# Nanobody edits against a death-on-curing family toxin

Target, a bacterial type II toxin-antitoxin system death-on-curing family toxin: MLSLHLGGAAGLRDKGALDSALAQPSMSFGGQDLYPTLIDKAAALGFSLISNHPFIDGNKRIGHAVMVIFLKLNGMDIEAPMDEQERLILSVAAGETGRDAFKCMAERA

Starting binder, a 114-residue nanobody: QVQLVESGGGLVQAGGSLRLSCAASGSVDGVILMGWYRQAPGKQRELVAAILLGAMEFYADSVKGRFTLSRDNAKNTVYLQMNSLKPEDTAVYYCNVYDGRNYWGQGTQVTVSS

Predicted complex (target, then binder):
């Protein structure tokens, strides 16, 4: 489970929204992981942080950064323009883009 | 482009401390993360600690409570204070800056003897 340590200027608007977003990667339904792969979990985490708006400001930047850190802590890395990463994260969360494209982007470095 | 200058590695006995420094020069606009990776012999390079510019610090579970990030924004410098060092911490430590691309320092050797 990713632990988040707030050390300053980010300002928390809604702790429940934050906690809900941080719980998304671990969610299950009927005993099955809702997000079975690392890529699915990372996309769910990033998308939920952005959508739930838990911080006063910077939710898009923070959500993106936390998703990237989640991947890096789990042995993956992404090298792509930041806008391309954002588009793919949102697309994976919506079920539109294959996980192979996202994994390929993470291995380009 | 960002250029990174690392310092502070060395040989230390278990239980000892070291402080690594990483100074970033060039444009840091668009940088999301600065931090440290390490690579031990025969292992993949792993994230040790990172800071989101402006607030948040992240640590690998293996170093939490022992390693502490700090920074000097005026110098674009990030520090890694490493306390209670263990032989398992032996690795080349790399400074990293991330803006969608990874920028790496040359690495500094940390060796922890038992």

The site comprised the target's N-terminal loop, a helical stretch from Arg61 to Leu73, nearby Phe55, and the segment from Asp77 to Gln85. The binder's CDR1 lay against the helix, CDR2 spanned the helix and N-terminal loop, and CDR3 reached target Lys72 and the segment beyond it. Numbering is sequential along each chain, without an antibody scheme.

All structures and binding effects were computed, not measured, and may be mistaken. Each mutant was made from, and compared with, the best binder so far, called the template.

## CDR2 and the helix face

Predicted affinity after Gly54→Asp stood about level with that of the template. This CDR2 glycine had no steady contact, whereas aspartate formed a backbone-to-backbone hydrogen bond with target Ala9. That bond did not use the new carboxylate, and extra packing by binder Leu33 and Tyr98 brought no evident gain. The edit was not kept.

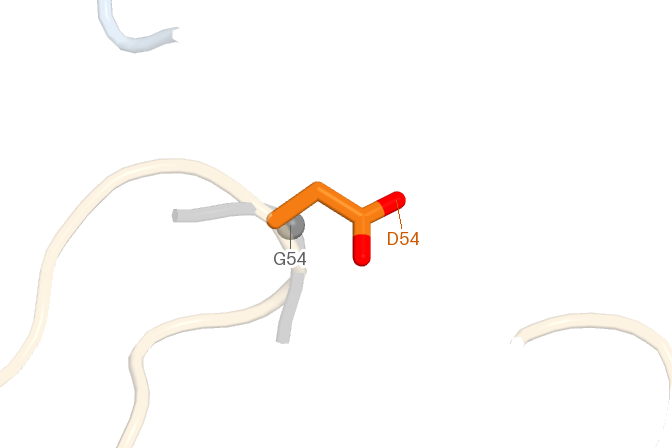
Gly54→Asp is shown with the old residue gray and the new orange, with no target residue (blue in close-ups) near enough to draw. The close-ups each come from a single predicted structure, whose polar contacts are dashed; the text follows the consensus of the predictions, so the two can differ.

The modelled interaction between the target and the Leu33→Ile, Phe58→Leu mutant was essentially unaffected. In CDR1, Ile33 added target Ala65 and Val68 to leucine's contact with Ile69. In CDR2, the smaller Leu58 kept target Leu4 and Ile69 but lost Leu2 and Val66. Gains and losses may have cancelled, and the template stayed.

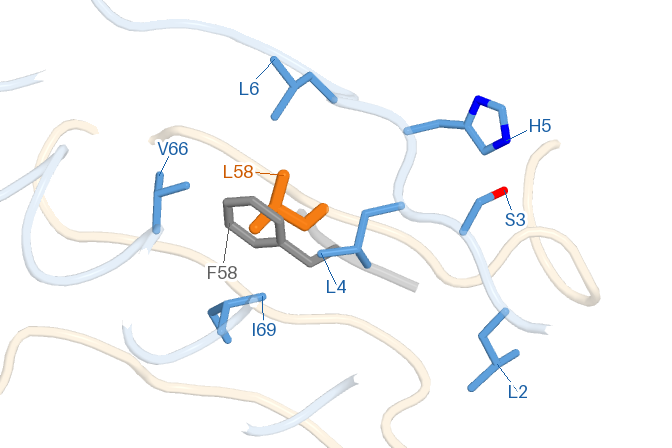
Phe58→Leu is shown with target Leu2, Leu4, Val66 and Ile69.

With Val31→Ile and Asn96→Tyr, the binder was predicted to hold the target less firmly. CDR1 position 31 lost its backbone hydrogen bond to target Arg61. In CDR3, Tyr96 packed against and hydrogen-bonded to target Lys72, which asparagine had only grazed. However, binder Tyr37 lost its bond to that lysine, and binder Asn102 its bond to target Asp77, suggesting a disturbed polar network. Both edits were dropped.

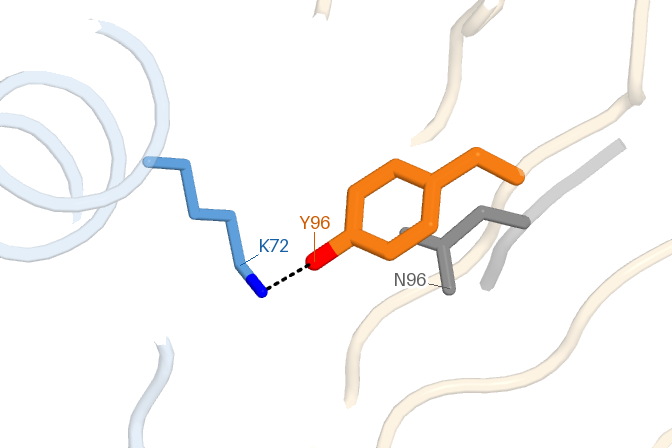
Asn96→Tyr is shown beside target Lys72.

Carrying Val31→Ile and Phe58→Met, the modelled complex appeared far less stable than the template's. Val31 had bonded to target Arg61, and Phe58 had nestled among target Leu2, Leu4, Val66 and Ile69. The mutant could not be placed reliably, so its contacts were unknown. Flexible methionine may replace the ring poorly, but neither edit was isolated, and neither was kept.

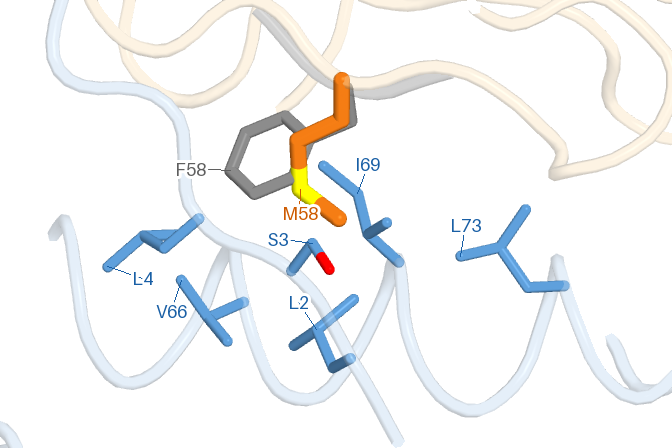
Phe58→Met is overlaid on the template's pose, near target Leu2, Leu4, Val66 and Ile69.

For the Leu53→Phe, Asn96→Trp mutant, predicted binding was on par with the template's. Both rings turned marginal contacts into packing, CDR2 Phe53 against target Arg61 and Trp96 against target Lys72. Aromatic faces suit these long cationic side chains, but binder Tyr37 again lost its hydrogen bond to the lysine, perhaps offsetting the gain. The template was unchanged.

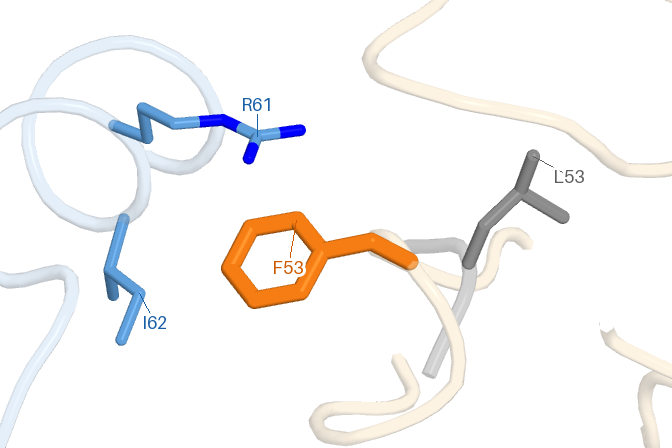
Leu53→Phe is shown with target Arg61 and Ile62.

## The target's N-terminal loop and its surroundings

Computationally, the binder carrying Met56→Gln and Gly100→Tyr bound unfavorably compared with the template. CDR2 Met56 had rested against hydrophobic target Leu4, Leu6 and Ile62, while polar glutamine met His5 instead. In CDR3, Tyr100 traded a backbone hydrogen bond with target Ala80 for packing against target Arg61 and Met82, and binder Ile32 lost contact with that methionine. Either edit could have been responsible, and both were discarded.

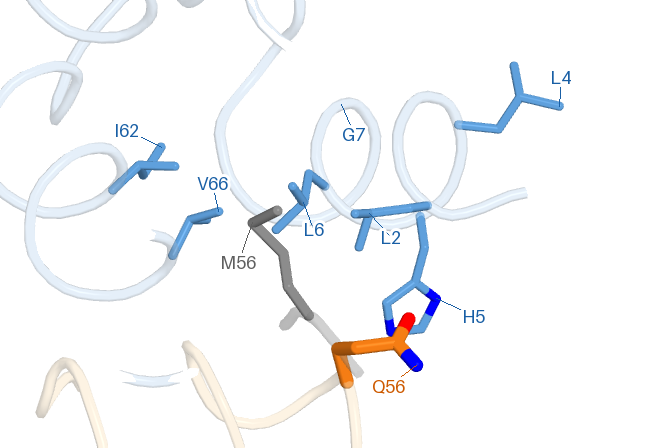
Met56→Gln is shown among target Leu4, His5, Leu6 and Ile62.

Computed affinity after Tyr59→Glu stood roughly level with the template's. This CDR2 tyrosine had no persistent contact, and glutamate only brushed target Ser3 and His5. The new charge seemed to have little to engage, and the edit was not adopted.

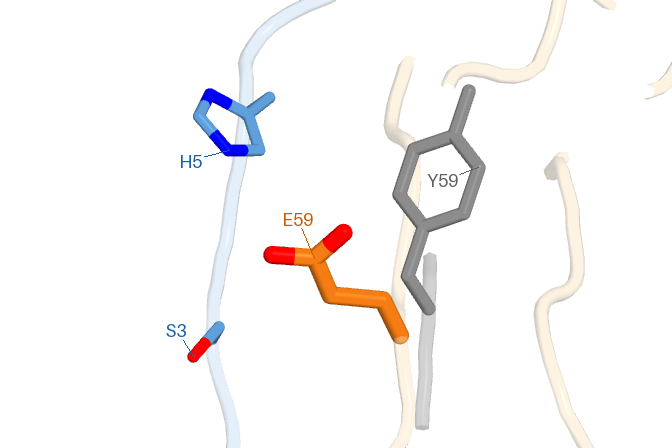
Tyr59→Glu is shown near target Ser3 and His5.

The predicted interaction between the target and the Met56→Leu, Phe58→Met mutant suffered greatly. The original pair had covered a hydrophobic patch joining target Leu2, Leu4 and Leu6 to the helix. No trustworthy pose emerged to explain the loss. Both replacements were hydrophobic, so shape probably mattered too. Met58 had now appeared in two large losses, though never alone. The template stayed.

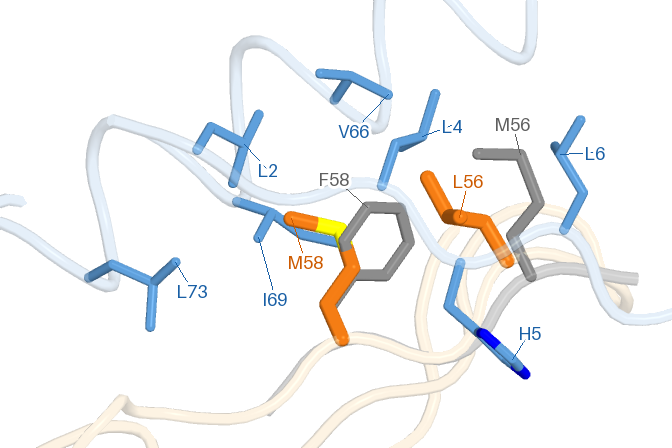
Met56→Leu and Phe58→Met are overlaid on the template's pose, near target Leu2, Leu4, Leu6 and Ile69.

With Ala55→Gly, the binder was expected to hold the target about as firmly. This CDR2 alanine had shared a backbone hydrogen bond with target Gly7, whereas glycine merely skimmed target Gly7, Gly8 and Ala9. Binder Leu33, Phe58 and Tyr98 gained packing, so the bond was perhaps dispensable or compensated for. Alanine was retained.

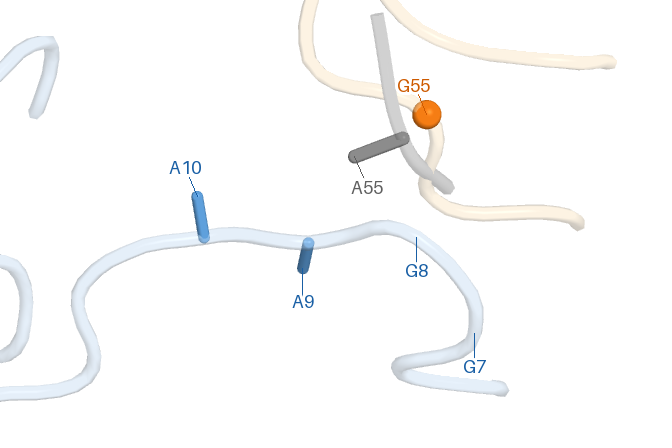
Ala55→Gly is shown alongside target Gly7, Gly8, Ala9 and Ala10.

Carrying Ile32→Leu and Glu57→Trp, the computed complex appeared more stable than the template's. In CDR1, Leu32 kept isoleucine's contacts with target Ala65 and Met82 and added His64 and Val68. In CDR2, Trp57 preserved the backbone hydrogen bond with target His5 and also lay against target His5, Leu6 and Gly7. Leucine's different branching and the broad indole plausibly buried more surface, though their contributions were not separated. This mutant became the template.

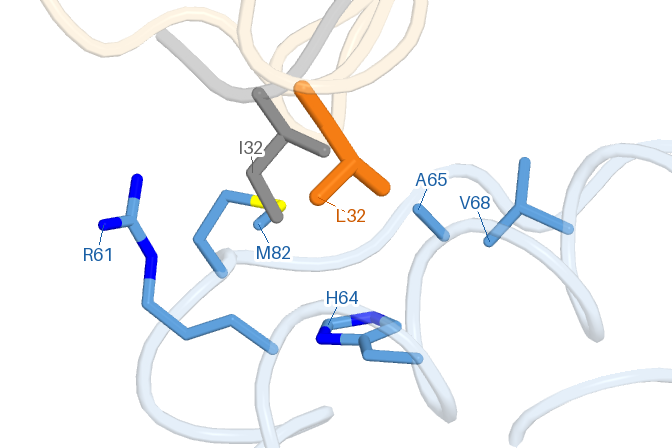
Ile32→Leu is shown with target His64, Ala65, Val68 and Met82.

For the mutant combining Gly54→Asp and Tyr59→Glu, predicted binding was stronger than the template's. Position 54 still lacked a steady contact, but Glu59, unlike tyrosine, hydrogen-bonded to and packed against target His5, whose imidazole suits a carboxylate partner. Each edit had been neutral alone in the starting binder, so the gain may have depended on their pairing or on the new template, where Trp57 met the same histidine. Both were carried forward.

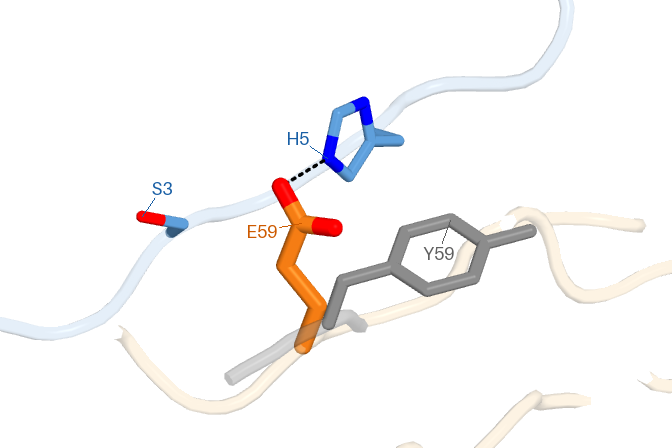
Tyr59→Glu is shown with target Ser3 and His5.

## CDR3 and the target segment around Ala80

Predicted affinity after Gly100→Met stood below that of the template. Methionine kept glycine's backbone hydrogen bond with target Ala80 and added packing against target Pro81 and Met82, so the contacts did not explain the loss. A side chain here may strain a loop conformation that suits glycine. The edit was dropped.

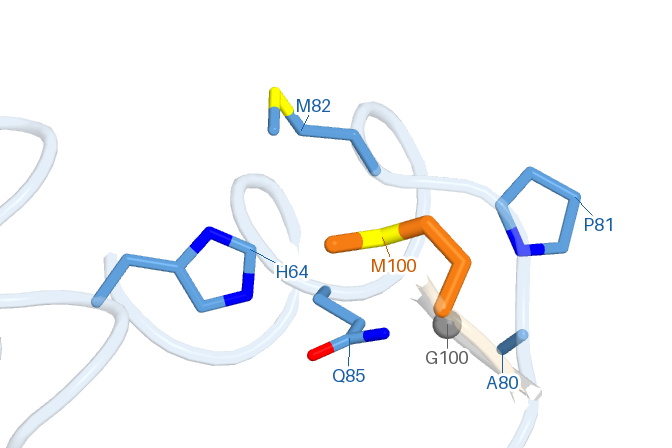
Gly100→Met is shown near target Ala80, Pro81 and Met82.

The modelled interaction between the target and the Gly100→Gln, Arg101→Asp mutant suffered severely. Gln100 touched target Met82 but lost the bond to Ala80. Arg101 had grazed target Glu79, whereas aspartate made no lasting contact and may have been repelled by this acidic segment. Binder Tyr37 and Leu47 also lost hold of target Lys72. Neither edit was kept.

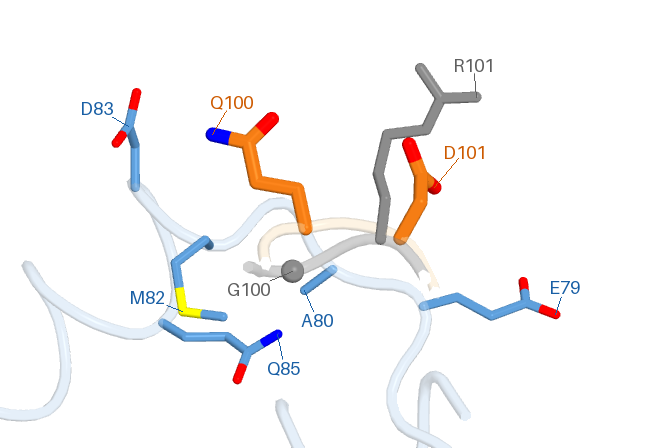
Gly100→Gln and Arg101→Asp are shown with target Glu79, Ala80, Met82 and Asp83.

With Glu59→Arg and Gly100→Val, the binder was predicted to hold the target far less firmly. Arginine reversed the charge of a side chain that had bonded to target His5, and β-branched valine restricted a backbone that had bonded to target Ala80. Either could have hurt, but without a dependable pose the cause remained uncertain. The template stayed.

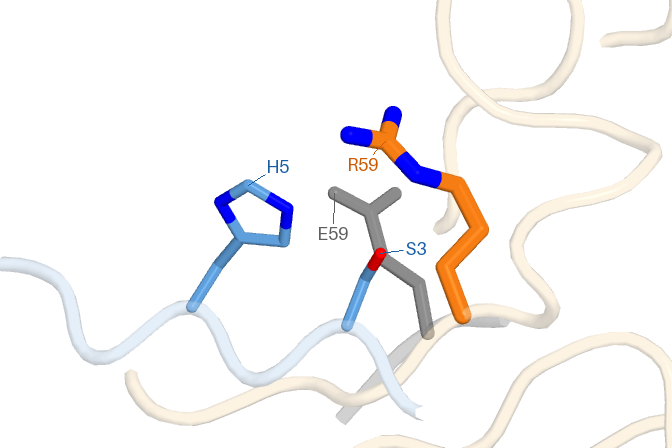
Glu59→Arg is shown near target Ser3 and His5.

## The helix around target Ile69

Carrying Ala55→Gly and Phe58→Tyr, the modelled complex appeared about as stable as the template's. Position 55 only skimmed the target's N-terminal loop before and after. Tyr58 kept target Leu2 and Ile69 and exchanged Leu4 and Val66 for Ser3 and Leu73, suggesting that the patch could accommodate a hydroxylated ring. The edits were not adopted.

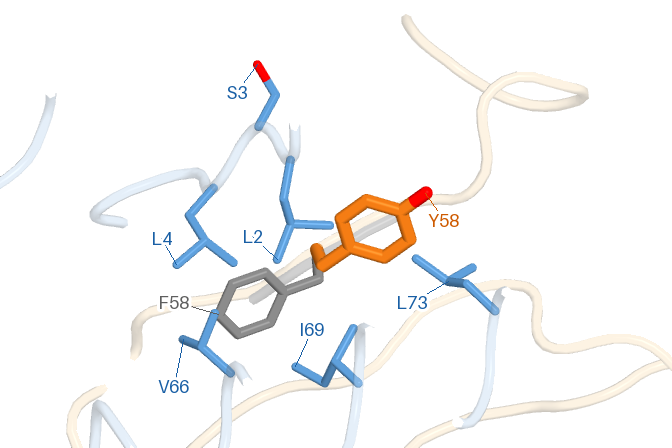
Phe58→Tyr is shown with target Leu2, Ser3, Ile69 and Leu73.

For the Leu52→Ile, Asp99→Glu mutant, computed binding was on par with the template's. CDR2 Ile52 added target Ile69 to leucine's contacts with Ile62 and Ala65. In CDR3, aspartate had just reached target Met82, while the longer glutamate packed against it and formed a salt bridge with target Arg61. Binder Val31, Leu47 and Ala50 each lost a contact, possibly balancing the gains. The template was unchanged.

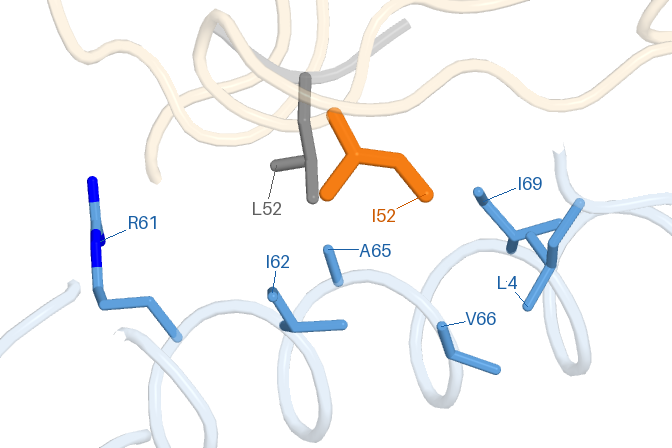
Leu52→Ile is shown with target Ile62, Ala65, Val66 and Ile69.

Computationally, the binder carrying Leu33→Phe bound favorably compared with the template. Leucine had touched target Val68 and Ile69, while the larger ring also reached Ala65 and Lys72, probably covering the helix face more fully. Elsewhere, binder Asp54 gained a salt bridge with target Arg61 as binder Val31 lost its bond to that arginine. This single edit was kept.

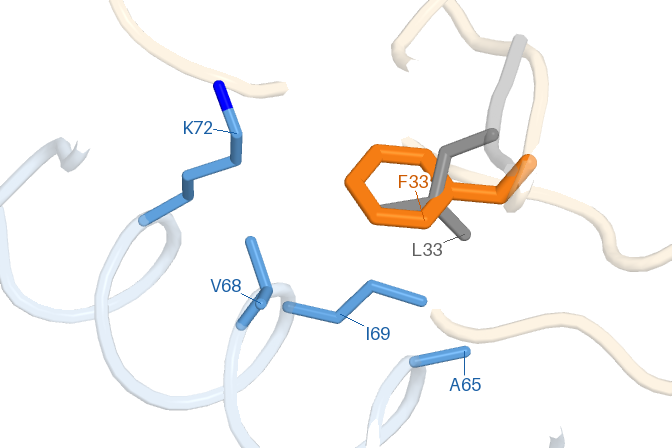
Leu33→Phe is shown against target Ala65, Val68, Ile69 and Lys72.

## The whole interface

The best design carried Ile32→Leu, Leu33→Phe, Gly54→Asp, Glu57→Trp and Tyr59→Glu. Its interface was modelled with confidence, and its predicted binding was far better than the starting binder's.

Final sequence: QVQLVESGGGLVQAGGSLRLSCAASGSVDGVLFMGWYRQAPGKQRELVAAILLDAMWFEADSVKGRFTLSRDNAKNTVYLQMNSLKPEDTAVYYCNVYDGRNYWGQGTQVTVSS

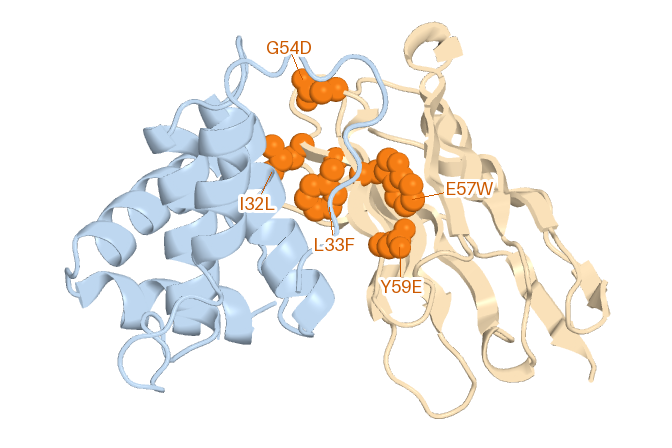
The final complex is shown with the target pale blue, the binder pale orange and the changed side chains as orange spheres.

The predictions favored broad hydrophobic coverage of the target helix, most clearly by binder Phe33, alongside Leu32 and Leu52. At the target's N-terminal loop, they favored keeping binder Met56 and Phe58, although leucine and tyrosine at 58 were tolerated in double mutants. A large aromatic at binder position 57 and carboxylates at 59 and 54 arrived in paired improvements, and ended up with the first two at target His5 and the third at target Arg61. Binder Tyr37, Tyr98 and Asn102, never edited, supplied hydrogen bonds from target Lys72 to Gln85.

The predictions argued most directly against replacing binder Gly100, since every mutant that did so fared worse. Less certainly, because they were only tried in pairs, they also disfavored binder Ile31, Gln56, Leu56, Met58, Arg59, Tyr96 and Asp101. Added contacts alone were a poor guide, and the favored designs extended their packing while keeping glycine at 100 and the polar network around target Lys72.